The target is a DUF4189 domain-containing protein from Luteimonas, possibly a single domain of it.

Target sequence: MLFLATGFASAQTACPQGVAAGSAQCGPSSLVNPGSAADYVQPVPKIKWESSWGAIASDNKGIFGILTDLPSRRSAKKAAVEECRRRGGDGCSVNLVFKNQCAAVGASDENAFASGAPTIEEATARAMQRCRTANGEGECRVFYAGCSMAKRVW

Starting minibinder: SVLEQLFEIASKVFDEEQKERFRQFMRRVKAFRAGKGDADELEDMENEVFNMFMQRAEELGAEEEQREFMRLWSEFYNEYMAEVERRERA

In silico complex, binder last:
């Protein structure tokens, strides 16, 4: 936490604390909130992750739009529907939205099932199991497997 | 429930302040499921709890706990996101 701003290198004598005496804060107290003592410093670095969104859209007739690595749920949903339409889909809608994990689609000639999981192996197994439950053994294939993983920014 | 299982695993690596933050998150999920609260605010708490667990598990080398937490987190998250999507359609 660099607040820095100013460093005083200092000397350890910052004000900070003081003054705000109750009604003001010189800096935040831990949480700053209370105005009280806003002089806390939290030097512990935090690991920060930014989410990475994906979505799978389909016309439910064999055309899919699948995108990953988008910054928000809304943008992922919109992009997937647009991709489905661009590929010729009619009546495209979102089948799955996922964040910071992997997804797969298991499909038969009649339908398809999307599932999310932490790894491609797990996502594929889940999607295929759903497909087999609905269609029977031997009727299903893996149509898609991929990931949209969080990015560490610190 | 899946949330209680997640808390049990996280409690193996959390200190007491972290446990309390997870309990606050669990309470807010229960409120959300009862129709109260805002999905955006809950998302911030969710990210905080997930990141807190991942950092702590890495610090302690708790690979087995991390693997199981990730699996259960995916289950929780998929149920939670289905609920968010359902409310947006209603």

Every structure here, and every gain, loss or lack of change in binding, is a computed estimate rather than a measurement.

The first step is Phe50Gln, in the binder's third helix, where the phenylalanine makes no lasting contact with the target. The variant is expected to bind about as well as the starting design, which remains the parent. Gln50 finds no partner either, although the pose shifts and binder Arg89 gains a hydrogen bond to the backbone of target Val94.

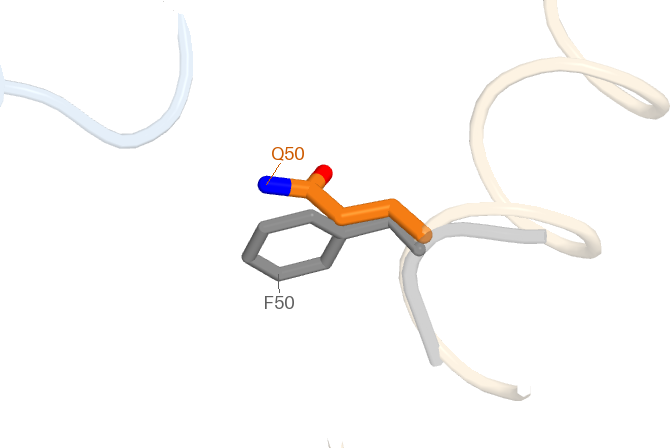
Phe50Gln, with the old side chain in gray and the new in orange; target residues, blue in these close-ups, are too distant to be drawn here. Throughout, dashed lines are the polar contacts of just the one model drawn; the discussion ignores those that don't recur across predictions.

Met81Ser alters a residue in the binder's fourth helix that rests against target Trp53 and Arg73. The result is expected to be a far stronger binder and becomes the parent. Ser81 only grazes target Val97, but the binder settles into a new pose, in which its Glu43 forms a salt bridge with target Arg73, its Asn47 meets Trp53 and its Phe50 meets Asn100. Removing the long methionine probably makes room for the third helix to seat better.

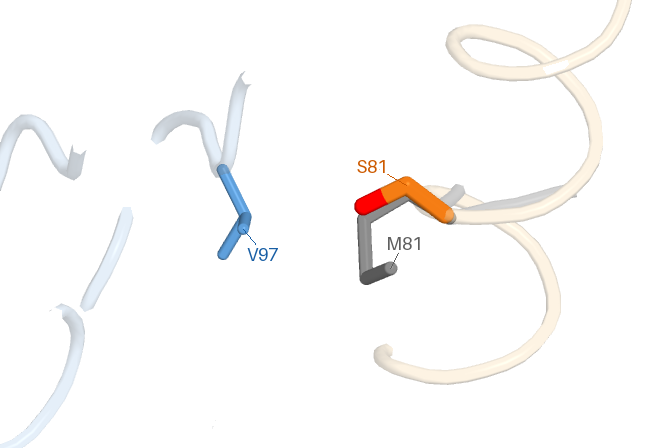
Met81Ser beside target Val97, with the old binder superimposed on the new pose.

Farther along the fourth helix, Glu88Ala replaces a glutamate that forms salt bridges with target Arg73 and Lys77. A much weaker binder is expected, and the parent stands. Ala88 has no steady contact, and binder Glu85 stops packing against Lys77. The likely cost is the loss of a negative charge facing this basic patch.

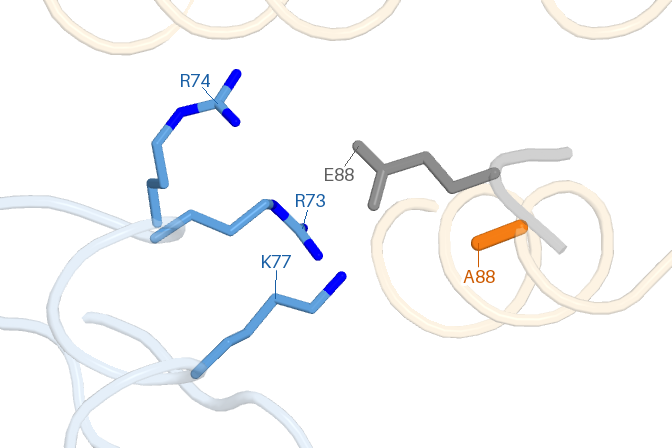
Glu88Ala with target Arg73, Arg74 and Lys77.

The next step is Glu58Ala, in the third helix. The binder's glutamate donates its charge to a salt bridge with target Arg152, lies against that arginine and hydrogen-bonds to target Trp49. This variant is expected to be a far weaker binder and is set aside. No reliable pose emerges, which suggests that these interactions, beyond the reach of alanine, help fix the binder in place.

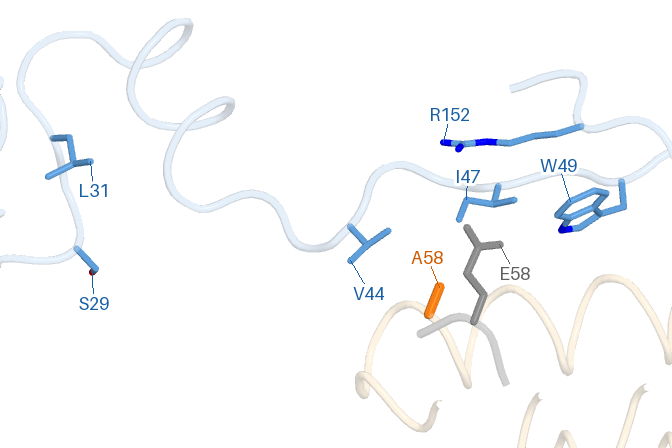
Glu58Ala among target residues including Ile47, Trp49 and Arg152.

Asn78Tyr changes a fourth-helix residue that hydrogen-bonds to target Gln101 and the backbone of Gly116. The expectation is a much weaker binder, so Asn78 stays. The tyrosine lies against Gly116 without either bond, and the pose moves. Binder residues 50, 55 and 59 find contacts with target Trp49, Ile47 and Val44, but the contacts gained with Met81Ser disappear. The ring is probably too large for a site that suits a compact amide.

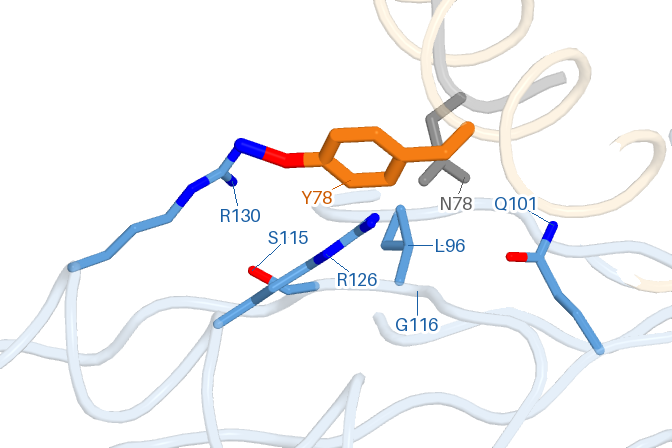
Asn78Tyr with target residues including Gln101, Gly116 and Arg126.

Glu58Lys reverses the charge of the binder residue that engages target Trp49 and Arg152. It is expected to give a far weaker binder than the parent and is not kept. The complex has no dependable pose. Lysine cannot accept a hydrogen bond from the tryptophan and would likely repel the arginine.

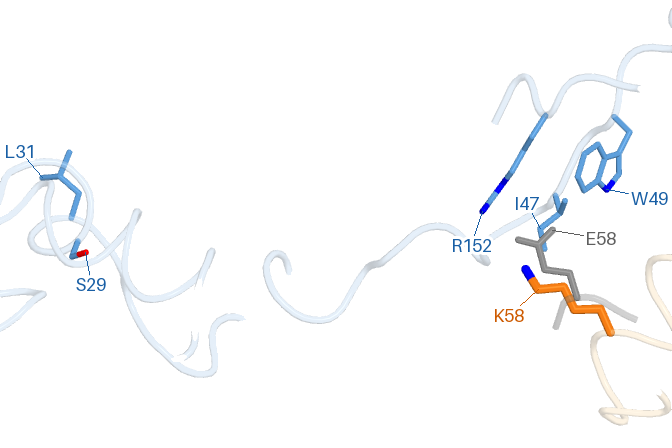
Glu58Lys near target Ile47, Trp49 and Arg152.

Phe50Asn and Glu88Tyr come together in the following step. In the parent, Phe50 rests on target Asn100 and Ala150, while Glu88 pairs with target Arg73 and Lys77. The double variant is expected to be a much weaker binder and is dropped. It cannot be placed on the target with confidence. Losing the charge at 88 could suffice, given Glu88Ala, but the share of each replacement is unknown.

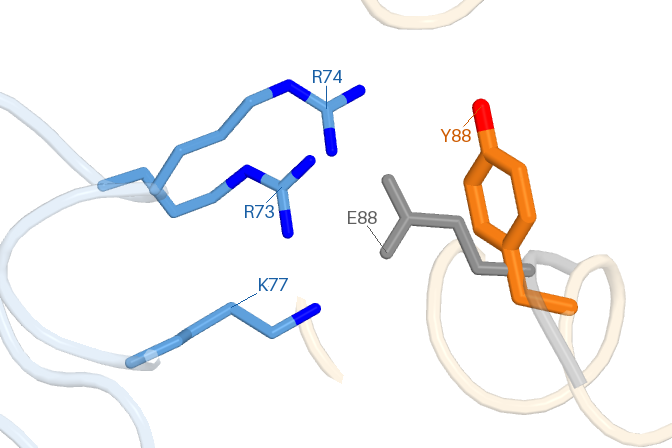
Glu88Tyr, overlaid on the parent's pose, with target Arg73, Arg74 and Lys77.

Glu58Gln puts a neutral amide of similar shape in place of the carboxylate that meets target Trp49 and Arg152. Here too a far weaker binder is expected, and the parent is unchanged. Again there is no trustworthy pose. Since glutamine keeps the length and can still hydrogen-bond, the best explanation for all three variants is that binder position 58 needs its negative charge.

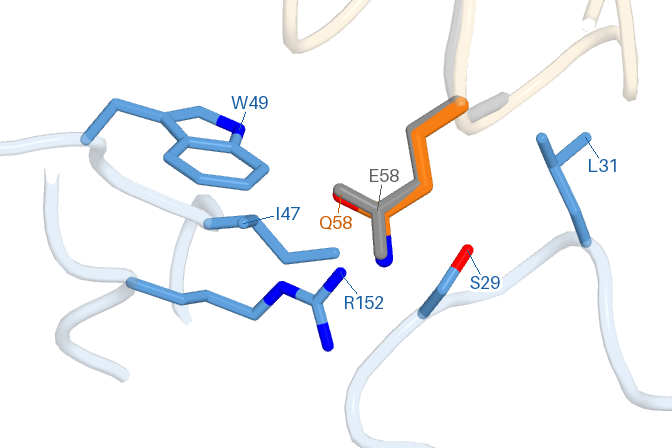
Glu58Gln, overlaid on the parent's pose, near target Ile47, Trp49 and Arg152.

The next step combines Glu8Ala, in the first helix, with Gln55Asp, in the third. Glu8 has no steady target contact, and Gln55 only brushes target Lys46, Ile47 and Trp49. The pair is expected to make a stronger binder, and both pass into the parent. Ala8 remains out of contact, while Asp55 lightly touches target Ile47, Lys48 and Trp49. Binder Tyr77 and Ser81 gain hydrogen bonds to target Arg73, although Glu88 loses its bridge to that residue and Asn51 no longer packs on target Trp49. An acid near the target's lysines may help, but neither replacement can be credited alone.

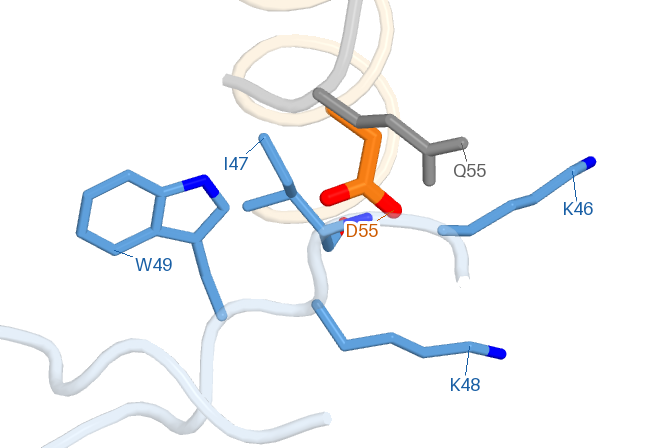
Gln55Asp beside target Lys46, Ile47, Lys48 and Trp49.

Phe50Gln returns, now with Asp55Asn. In this parent, Phe50 lies against target Asn100, and Asp55 skims target Ile47, Lys48 and Trp49. The combination is expected to be a far weaker binder and goes no further. Gln50 hydrogen-bonds to Asn100, Asn55 loses touch with Lys48, and binder Ser81 loses a hydrogen bond to the backbone of target Val97. The missing ring, the missing charge or both may be responsible. The neutral first step does not clear Phe50Gln, because the phenylalanine had no steady contact then.

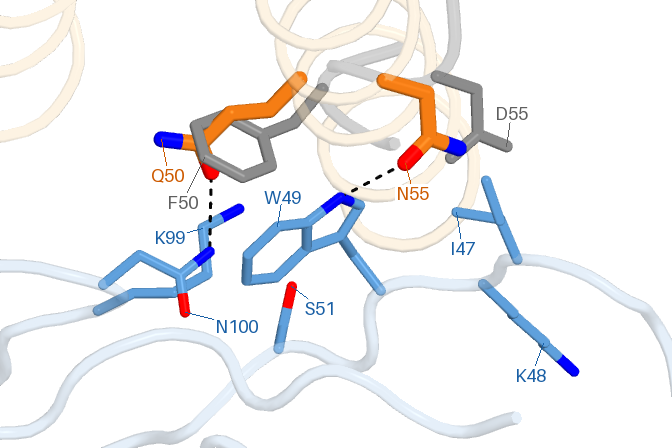
Phe50Gln and Asp55Asn with target residues including Lys48, Trp49 and Asn100.

Asn47Ser and Leu60Trp both fall in the third helix. Asn47 hydrogen-bonds to target Ser51 and Lys99 and packs against Trp53, whereas Leu60 makes no lasting contact. A stronger binder is expected, and this variant takes over as parent. Ser47 keeps both hydrogen bonds, and Trp60 stays off the interface. Binder Glu43 gains a salt bridge and a backbone hydrogen bond with target Lys99, and Asn51 returns to target Trp49, while Tyr77 loses a hydrogen bond to target Trp53. The smaller serine may let the helix sit closer, though an indirect effect of Trp60 cannot be excluded.

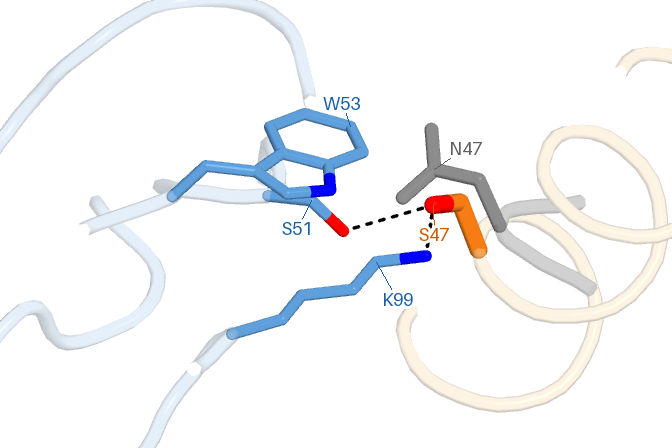
Asn47Ser with target Ser51, Trp53 and Lys99.

Near the end of the fourth helix, Arg89Tyr replaces a residue with no steady target contact in the parent. The variant is expected to be a weaker binder, so the arginine is retained. Tyr89 just reaches target Lys77. Binder Tyr77 regains its bond to target Trp53, while Glu43 loses its backbone bond to target Lys99. These small changes do not clearly explain the decline.

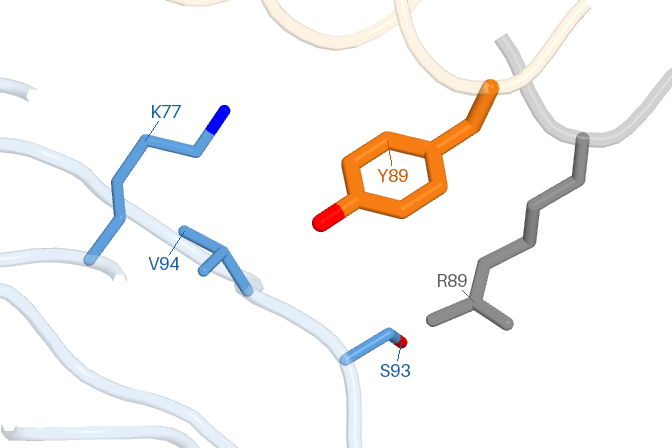
Arg89Tyr near target Lys77, Ser93 and Val94.

Glu43Lys changes a well-connected residue of the third helix. The glutamate forms salt bridges with target Arg73 and Lys99, packs against Arg73 and Trp53, and hydrogen-bonds to Trp53 and, through its own backbone, to Lys99. The lysine variant is expected to be a much weaker binder and is discarded. No reliable pose is found, plausibly because a positive charge now falls between two others.

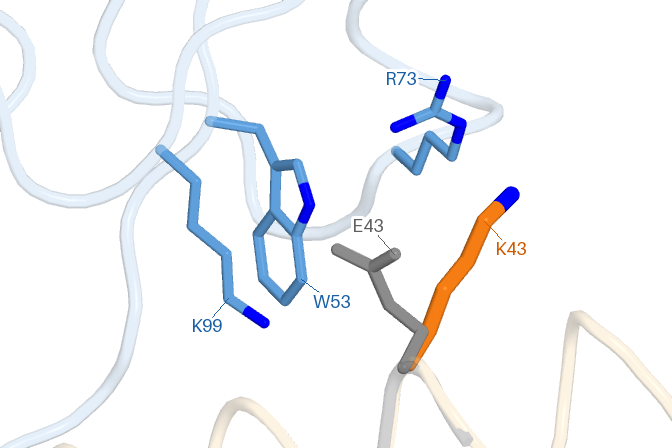
Glu43Lys, overlaid on the parent's pose, with target Trp53, Arg73 and Lys99.

Another step joins Glu43Phe to Tyr77Gln. Binder Glu43 engages target Trp53, Arg73 and Lys99, while Tyr77, in the fourth helix, hydrogen-bonds to Arg73 and lies against Phe98 and Lys99. The expected outcome is a far weaker binder, and neither replacement is kept. Phe43 preserves the packing and the backbone bond but has no salt bridges. Gln77 bonds to target Gln101 and the Lys99 backbone, leaving Arg73 and Phe98. Binder Asp40 and Glu88 pick up bridges to Arg73, while Ser81 and Val84 lose hold of it. The lost charge is a likely cause, but the lost tyrosine may also matter.

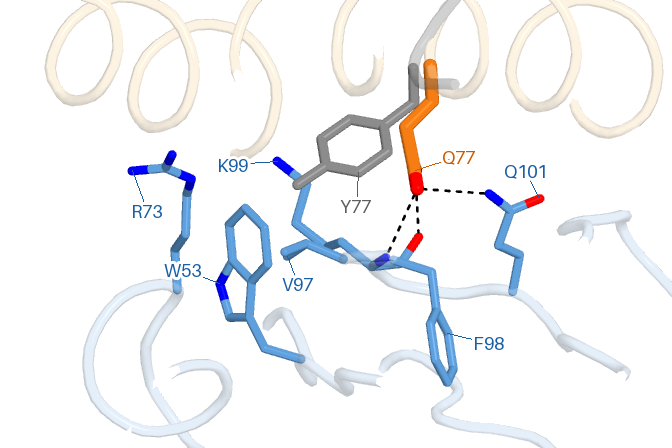
Tyr77Gln among target residues including Arg73, Phe98, Lys99 and Gln101.

Glu43Met, made alone, puts a flexible nonpolar chain in place of the acid that contacts target Trp53, Arg73 and Lys99. This is expected to be a much weaker binder, leaving the parent in place. Met43 still packs against Trp53 and Arg73 but makes no polar contacts. Binder Ser47, Asn51 and Tyr77 lose hydrogen bonds too, although Glu88 regains target Arg73. Taken with the lysine and phenylalanine variants, this suggests that filling the space is not enough without the carboxylate.

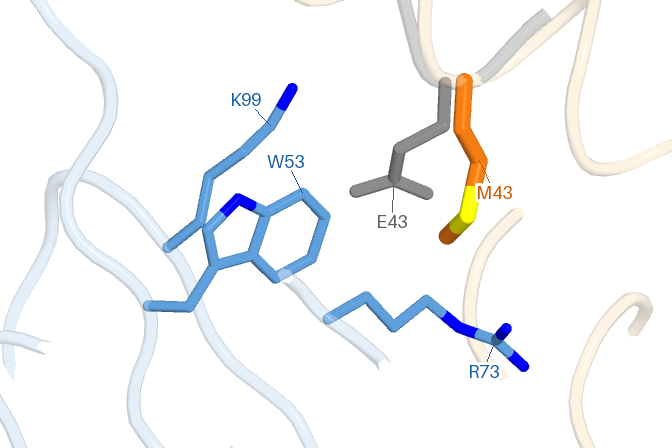
Glu43Met with target Trp53, Arg73 and Lys99.

One helical turn away, Glu46Ile replaces another glutamate that forms a salt bridge with target Lys99. The variant is expected to be a stronger binder and becomes the parent. Ile46 packs against the lysine, and binder Ser74 and Asn78 gain packing with target Ala117 and Gly116. With Glu43 already pairing with the lysine's charge, a nonpolar neighbor for its hydrocarbon stem is probably worth more than a second acid.

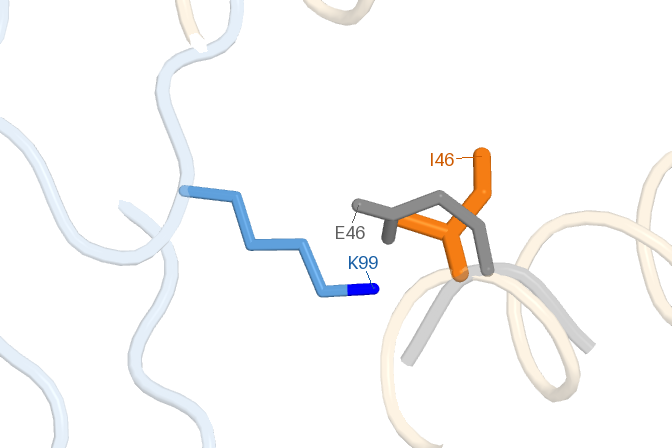
Glu46Ile beside target Lys99.

That design is the best of the run, carrying Glu8Ala, Glu46Ile, Asn47Ser, Gln55Asp, Leu60Trp and Met81Ser. It is expected to be a far stronger binder than the starting design, and its interface is predicted with confidence.

Final minibinder: SVLEQLFAIASKVFDEEQKERFRQFMRRVKAFRAGKGDADELEDMISEVFNMFMDRAEEWGAEEEQREFMRLWSEFYNEYSAEVERRERA

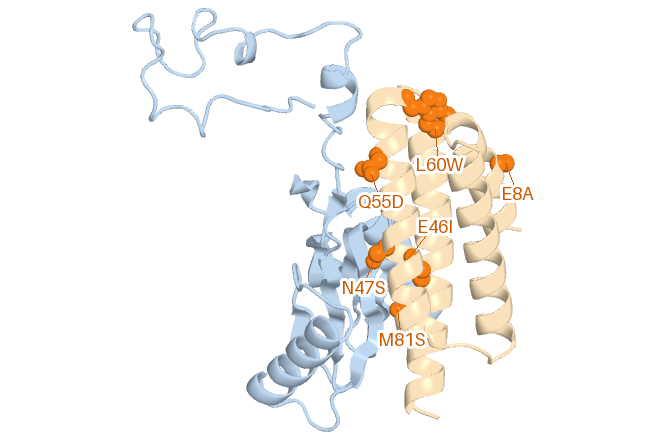
The final complex, with the target in pale blue, the binder in pale orange and the side chains that differ from the start as orange spheres.

Against this target, the predictions favor well-placed acids on the binder's third and fourth helices. The clearest cases are Glu43, between target Arg73 and Lys99 and against Trp53; Glu58, at target Arg152; and Glu88, at target Lys77. Binder Asp40 and Glu85 also meet basic residues, but were not varied. An acid is not best everywhere, since position 46 does better with isoleucine against target Lys99.

Between the charges, the predictions favor compact polar side chains: serine at binder position 81 beside target Arg73, and asparagine at 78 for target Gln101 and Gly116. Support for Ser47 and Asp55, and for the rings of Phe50 on target Asn100 and Tyr77 on target Phe98 and Lys99, is less direct, resting mainly on paired replacements. Any contribution from Ala8 or Trp60 is unresolved. The predictions weigh against neutral or positive residues at 43 and 58, loss of the acid at 88, bulk at 78 and 81, and, less strongly, tyrosine in place of Arg89, which reaches the backbone of target Val94 in the final model.